Researcher: What surface does this binder cover on its target, acyl-coenzyme A thioesterase 13 from Brassicaceae?

Modeller: It covers the exposed edge of a beta strand and the helical surface beside it. The 64-residue minibinder pairs its own strand with that edge and lays a helix alongside. All structures and binding effects here are computed predictions, and none is measured.

Researcher: The target sequence is: MFLFILEGLQVIHVGRGIVRCKLTVTHHVLNEDGTLHTAAIGVLMELMGAIAIYSAGGSHTSVDLNYSLYSTAKIQEEIKIEARVVGKRSENLNSAIIEIRREYEEELIATGRLWMSLLKTPFSLNVKHNGVDQVSKL

The starting binder is: MDDLEPLLDLLRNSLDAIAKASALADKLRKEEKAPVRVTIRRPPASPDDDPGSRPWPVTVEPLD

Predicted complex (target, then binder):
């Protein structure tokens, strides 16, 4: 399922701190009841949130993911996913909000927020353990 | 971004938690007939060679 999500994503727009994609619901991403698999929504939340945060710069690792599930989608429907960095950029925690909607009806399927921590290298941290500028890569 | 491998590694590390959250969310939505909220608190990446074997706390609760 995860690889089919990656192959099926159509990038509409990527900017600094924002990404918009769409995805057509296929057989590969269905729940038992023929609707978009709930795990696919979770993957989209983290993937799209991470892309938005990385597009604003710096390597990050996930800290907290939360999302609310309101509705779903059926086979052949197109969904629109938008992720956007929110708040002031920090050297510690950064976040993005993610919205998933049906493309034509714009019905809200899910909303979420991903919090990520900037990966600290000895060079990018305050000087605690560094003495070498290439110990870790950004 | 030329290299997607860091993003793929990040997603691979969360797939088990997402799958567990999904199963719980599906069950709760059907039982409560209500929207649900999922929270996954991922521990930080292990400092050195701890492969992240700690369980991820996953919470699913009704929204309304």

Each step makes replacements in the parent sequence, the best binder so far. What happens with Leu10 to Ala, Ala23 to Val and Asp26 to Glu?

Modeller: All three are in the binder's helix. Leu10 rests on target Thr61 and Met116, Ala23 has no lasting contact, and Asp26 hydrogen-bonds to target Asn31 and Thr38. The variant scores below the parent sequence and is dropped. Ala10 only grazes the target, and Glu26 keeps the bond to Asn31 but merely lies against Thr38. Either loss could contribute.

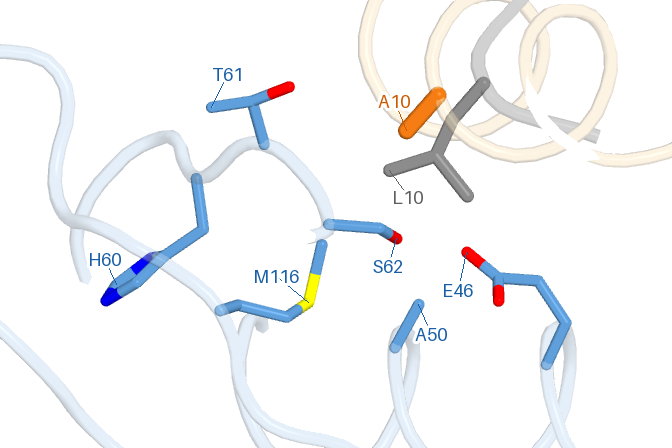
Leu10 to Ala near target Thr61, Ser62 and Met116, with the old side chain gray, the new one orange and target residues blue. Dashes in these pictures mark polar contacts in a single prediction; the description keeps to bonds found in a majority of the models.

Researcher: What about Ser14 to Ile?

Modeller: Ser14, in the helix, hydrogen-bonds to target Glu46. The replacement ranks better and enters the parent sequence. Ile14 packs against Glu46, which suggests that covering the glutamate's carbon chain is worth more here than a small polar bond. Isoleucine also tends to suit a helix better than serine.

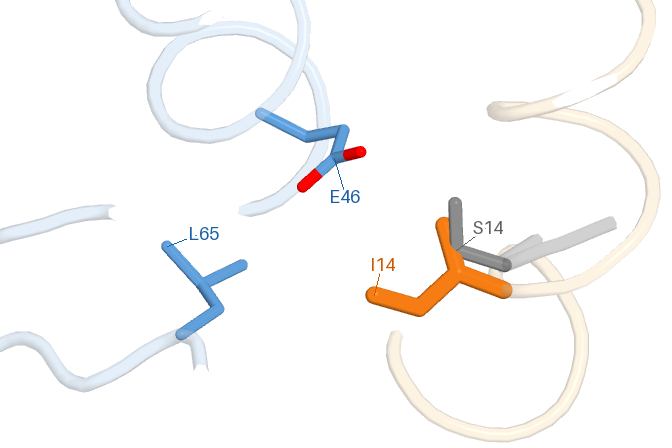
Ser14 to Ile beside target Glu46 and Leu65.

Researcher: And Leu7 to Glu, Asp26 to Leu and Arg42 to Leu?

Modeller: In the helix, Leu7 now has no steady contact, and Asp26 bonds to target Thr38. Arg42, in a loop, bonds to target Thr61 and pairs backbones with target Val63. This step ranks far worse, with no reliable placement of the binder. Removing two hydrogen-bonding side chains is a plausible cause, though the replacements cannot be separated.

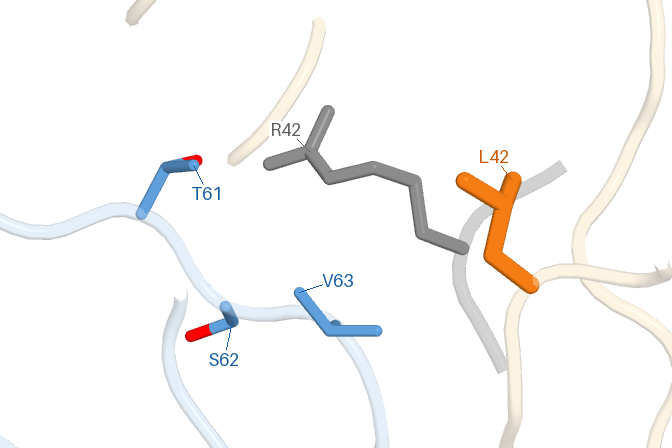
Arg42 to Leu near target Thr61, Ser62 and Val63.

Researcher: How does Val38 to Arg fare?

Modeller: Val38, in the binder's strand, pairs backbones with target Tyr67 and packs against it. The variant scores far below the parent sequence, and its binding position is uncertain. A long, charged side chain probably fits poorly where compact valine meets the aromatic residue.

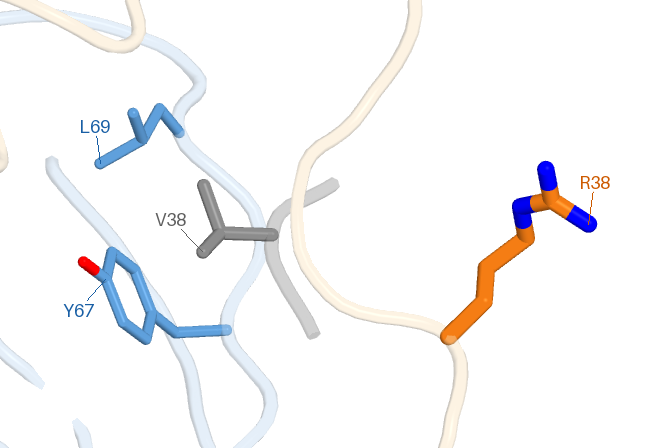
Val38 to Arg, overlaid on the parent's pose, with target Tyr67 and Leu69.

Researcher: What of Thr39 to Arg, Ile40 to Val and Trp56 to His?

Modeller: In the strand, Thr39 brushes target Asp64 through Asn66, while Ile40 has a backbone bond and packing with target Leu65. Trp56, in a loop, lies on target Ser62. The combination is far inferior by the score and yields no dependable complex. Smaller side chains at 40 and 56 may remove useful packing, but Arg39 could also matter.

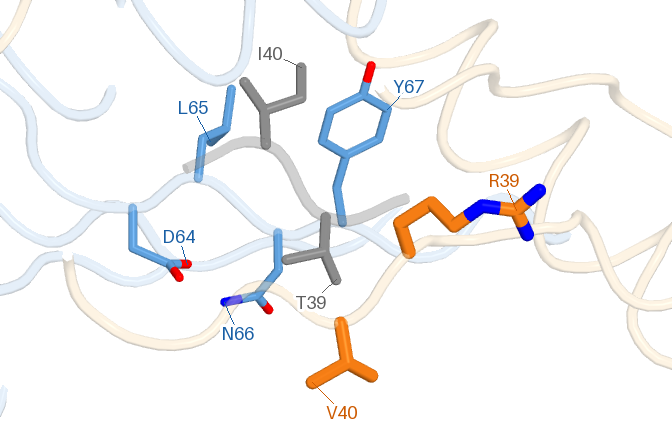
Ile40 to Val and Thr39 to Arg, overlaid on the parent's pose, along target Asp64 to Tyr67.

Researcher: And Ala25 to Arg, Val38 to Ala and Leu63 to Val?

Modeller: Helix residue Ala25 skims target Thr38 and Leu69, Val38 sits on target Tyr67, and Leu63, in the tail, meets target Tyr70. The step is computed to be strongly unfavorable, with no trustworthy arrangement. It may crowd one spot while thinning the packing at two others.

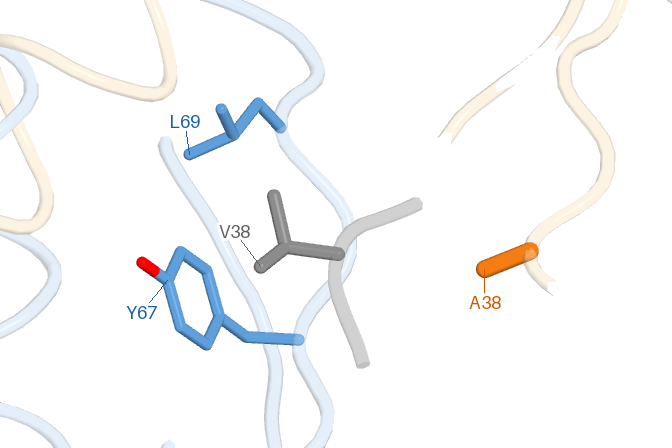
Val38 to Ala, overlaid on the parent's pose, with target Tyr67 and Leu69.

Researcher: What comes of Asp2 to Glu, Leu10 to Ile and Ile18 to Tyr?

Modeller: Asp2, near the chain's start, has no regular partner. Leu10 lightly touches target Thr61 and Ser62, and Ile18 packs helix to helix on target Ala39, Gly42 and Val43. The variant ranks far worse and cannot be placed with confidence. Tyrosine may be too bulky for the space over that glycine, although it is not tested alone.

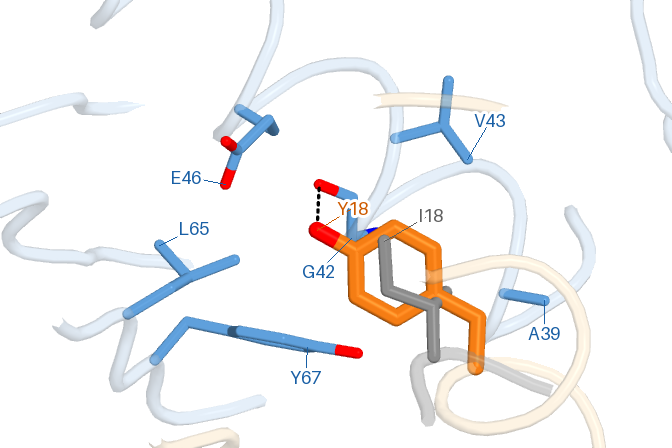
Ile18 to Tyr among target Ala39, Gly42, Val43 and Leu65.

Researcher: How about Leu4 to Glu, Leu7 to Tyr and Gly52 to Ala?

Modeller: The leucines are early in the helix and Gly52 is in a loop, all without steady target contact. This step scores above the parent sequence, and all three are carried forward. The new residues make no steady contacts either, so the interface does not explain the gain.

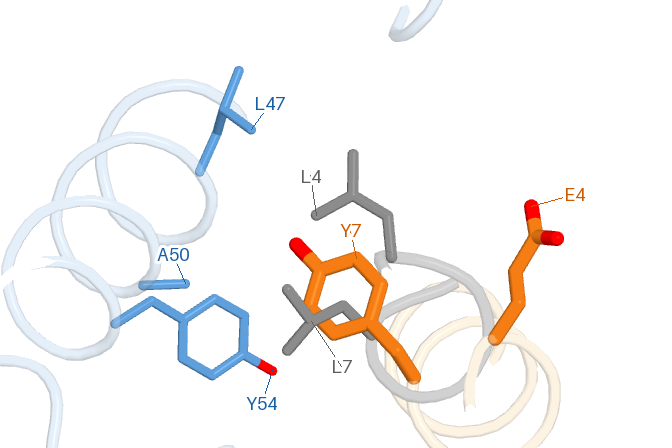
Leu7 to Tyr and Leu4 to Glu, with the old binder overlaid on the new pose, near target Leu47, Ala50 and Tyr54.

Researcher: What about Asp26 to Glu, Arg29 to Met and Pro51 to Ile?

Modeller: Asp26 bonds to target Asn31 and Thr38, helix residue Arg29 leans on target Leu69, and loop residue Pro51 has no stable contact. The variant ranks about level, so the parent sequence stays. Glu26 keeps both partners and adds a bond to the Thr38 backbone, while Met29 still covers Leu69. The new side chains seem to do much the same jobs.

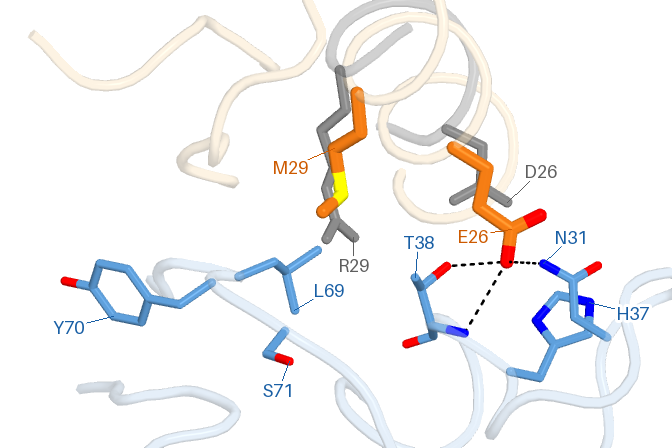
Asp26 to Glu and Arg29 to Met near target Asn31, Thr38 and Leu69.

Researcher: And Asp26 to Glu and Pro51 to Ile with Ala45 to Leu?

Modeller: Asp26 has the same two partners, and neither loop residue engages the target. This combination is inferior by the score. Glu26 retains both bonds, but binder Arg42 loses its bonds to target Thr61 and the Ser62 backbone. Leu45 might disturb that loop, though this step also differs from the previous one in lacking Met29.

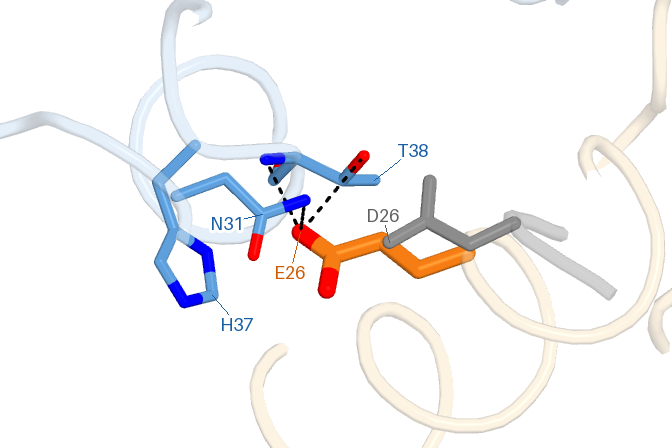
Asp26 to Glu with target Asn31, His37 and Thr38.

Researcher: What follows from Leu11 to Lys, Arg29 to Val and Arg41 to Met?

Modeller: Helix residue Leu11 has no consistent contact in this parent, Arg29 lies on target Leu69, and strand residue Arg41 forms a salt bridge with target Asp64. The step ranks worse. Lys11 gains packing on target Phe2 and a salt bridge to target Glu46, but Val29 leaves Leu69 and Met41 hardly reaches Asp64. The new charge pair apparently does not repay those losses.

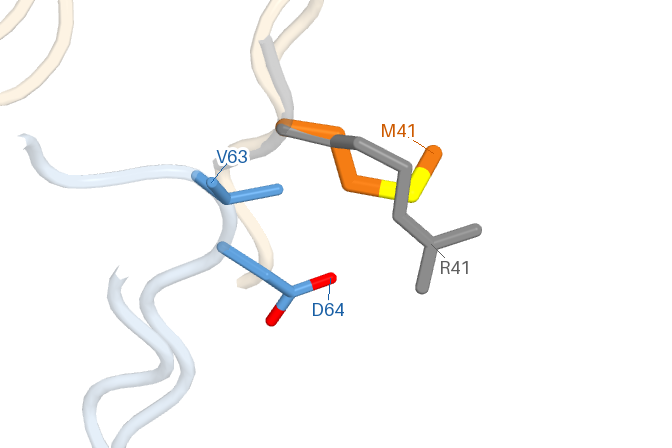
Arg41 to Met beside target Val63 and Asp64.

Researcher: What does Ile18 to Glu do?

Modeller: Ile18 sits among target Ala39, Gly42, Val43 and Leu65. The replacement is computed to be highly unfavorable, and no reliable binding position emerges. The likely cost is burying a charge on a nonpolar patch with nothing to balance it.

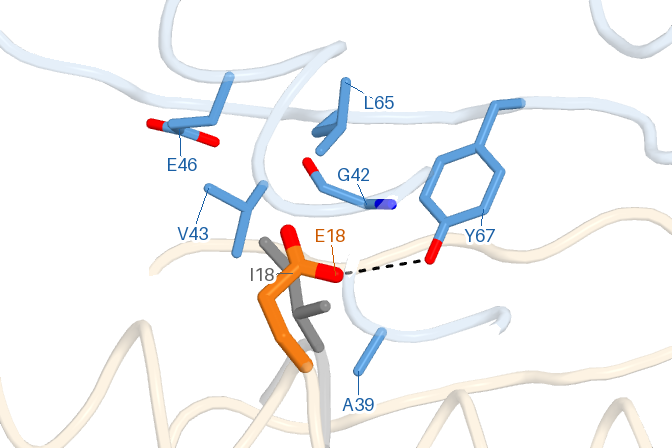
Ile18 to Glu among target Ala39, Gly42, Val43 and Leu65.

Researcher: And Pro6 to Arg, Ala23 to Val and Arg29 to Met?

Modeller: Of these helix residues, only Arg29 steadily touches the target, at Leu69. The variant is superior by the score and becomes the parent sequence. Met29 keeps that contact, while Arg6 and Val23 make none. Elsewhere, binder Tyr7 gains a hydrogen bond to target Tyr54, and binder Ser22 trades a bond to target Ala39 for one to Thr38. Removing proline may reshape the early helix, but no replacement is isolated.

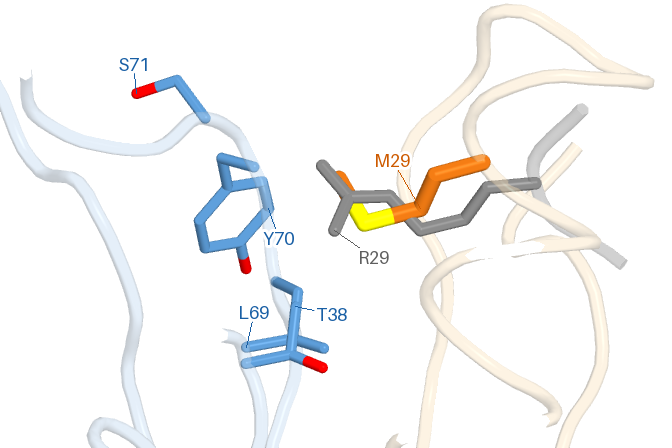
Arg29 to Met near target Thr38, Leu69 and Tyr70.

Researcher: How do Arg12 to Leu, Ile18 to Val and Ala21 to Ile fare?

Modeller: Along the helix, Arg12 has no lasting partner, Ile18 packs against target Gly42, Val43 and Leu65, and Ala21 grazes target Tyr67. The step scores far below the parent sequence. Val18 touches target Ala39 and Gly42 but no longer reaches Val43 or Leu65, and the other two gain nothing. The shorter reach at 18 is a possible cause.

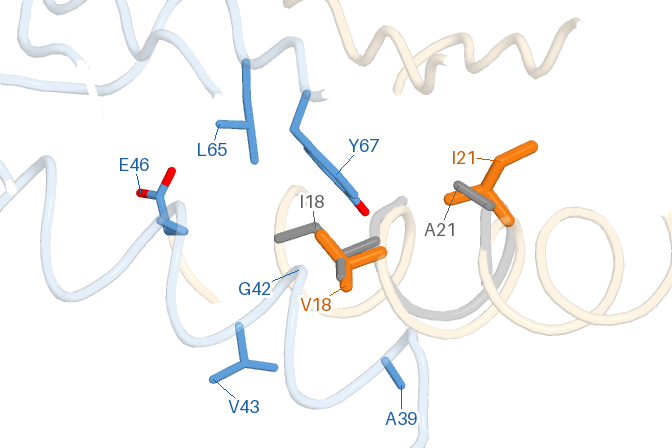
Ile18 to Val and Ala21 to Ile near target Gly42, Val43, Leu65 and Tyr67.

Researcher: What about Ile18 to Arg?

Modeller: Ile18 again starts on target Gly42, Val43 and Leu65. Arginine ranks far worse and leaves the complex uncertain. With glutamate faring similarly, the patch appears to reject charge of either sign.

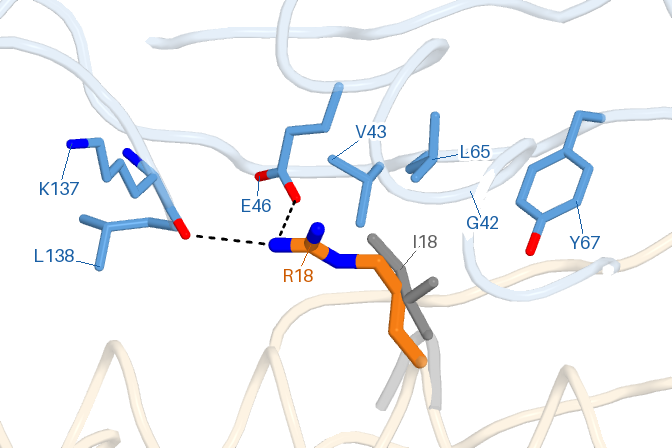
Ile18 to Arg near target Gly42, Val43, Glu46 and Leu65.

Researcher: And Leu8 to Thr, Ala25 to His and Leu63 to Thr?

Modeller: Leu8, in the helix, has no steady contact here. Ala25 just reaches target Thr38 and Leu69, and Leu63 rests on target Tyr70. The variant is far inferior by the score. His25 presses against Thr38 and Leu69, while binder Asp26 loses target Asn31 and binder Met29 loses Leu69. Thr63 leaves Tyr70. Histidine may wedge its neighbors away, and the lost tail packing may add to the cost.

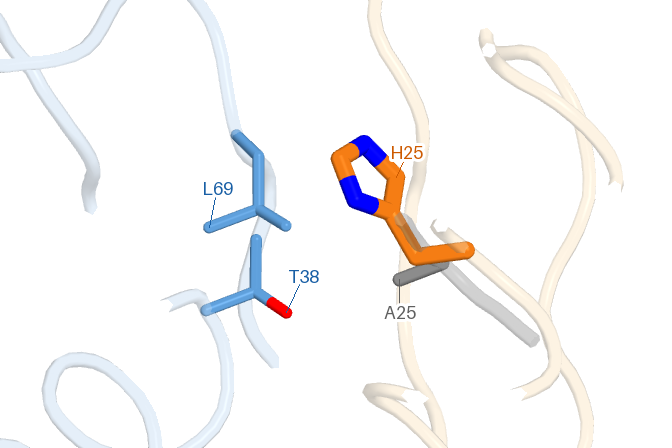
Ala25 to His beside target Thr38 and Leu69.

Researcher: What happens with Val38 to Trp?

Modeller: Val38 has its backbone bond and packing with target Tyr67. The replacement is computed to be strongly unfavorable. Trp38 keeps both and also reaches target Thr38 and Gly42, but binder Ile14 loses target Leu65 and binder Ser22 loses its backbone bond to Thr38. The large ring probably makes its extra contacts by displacing the binder's helix.

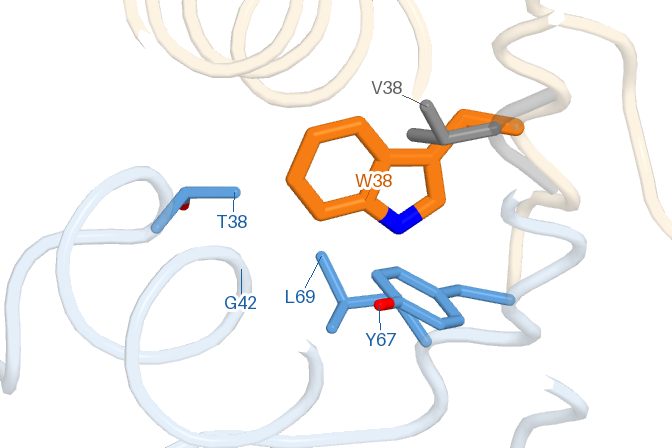
Val38 to Trp among target Thr38, Gly42, Tyr67 and Leu69.

Researcher: And Met29 to Arg?

Modeller: Met29 lies on target Leu69. The reversal scores about the same, and methionine stays. Arg29 covers Leu69 too, presumably with its carbon chain. This suggests that the earlier gain owes more to Arg6, Val23 or both than to Met29.

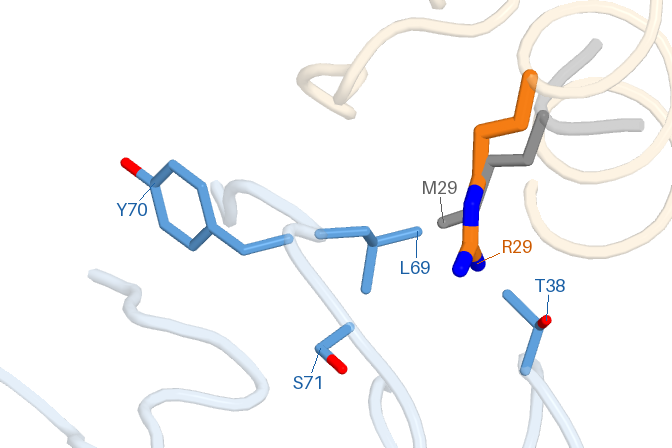
Met29 to Arg near target Thr38, Leu69 and Tyr70.

Researcher: Which design ranks best overall?

Modeller: The best sequence is: MDDEERYLDLLRNILDAIAKASVLADKLMKEEKAPVRVTIRRPPASPDDDPASRPWPVTVEPLD

It carries Leu4 to Glu, Pro6 to Arg, Leu7 to Tyr, Ser14 to Ile, Ala23 to Val, Arg29 to Met and Gly52 to Ala. It ranks far better than the start, and its interface is predicted with confidence.

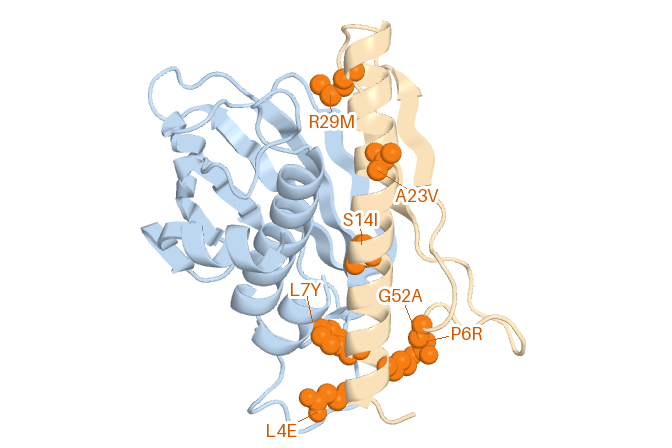
The whole final complex, with the target pale blue, the binder pale orange and side chains that differ from the start as orange spheres.

Researcher: What does this target want from a binder?

Modeller: The predictions favor backbone pairing of binder Val36, Val38, Ile40 and Arg42 with target Leu69, Tyr67, Leu65 and Val63, respectively. Where helix and strand meet the target, they favor medium-sized nonpolar side chains: Ile14 on target Glu46 and Leu65, Ile18 over target Gly42 and Val43, and Val38 on target Tyr67. Single replacements support all three positions.

Evidence at the rim comes mostly from combined replacements and is less certain. It favors an acid at binder position 26 for target Asn31 and Thr38, a long side chain at 29 for target Leu69, Arg41 for target Asp64, Arg42 for target Thr61, and Leu63 for target Tyr70.

The clearest things to avoid are charge at binder positions 18 and 38 and a large ring at 38. Shrinking either residue, or enlarging 18 or 25, is also suspect. Added contacts do not improve predicted binding here when they come at the expense of the surrounding fit.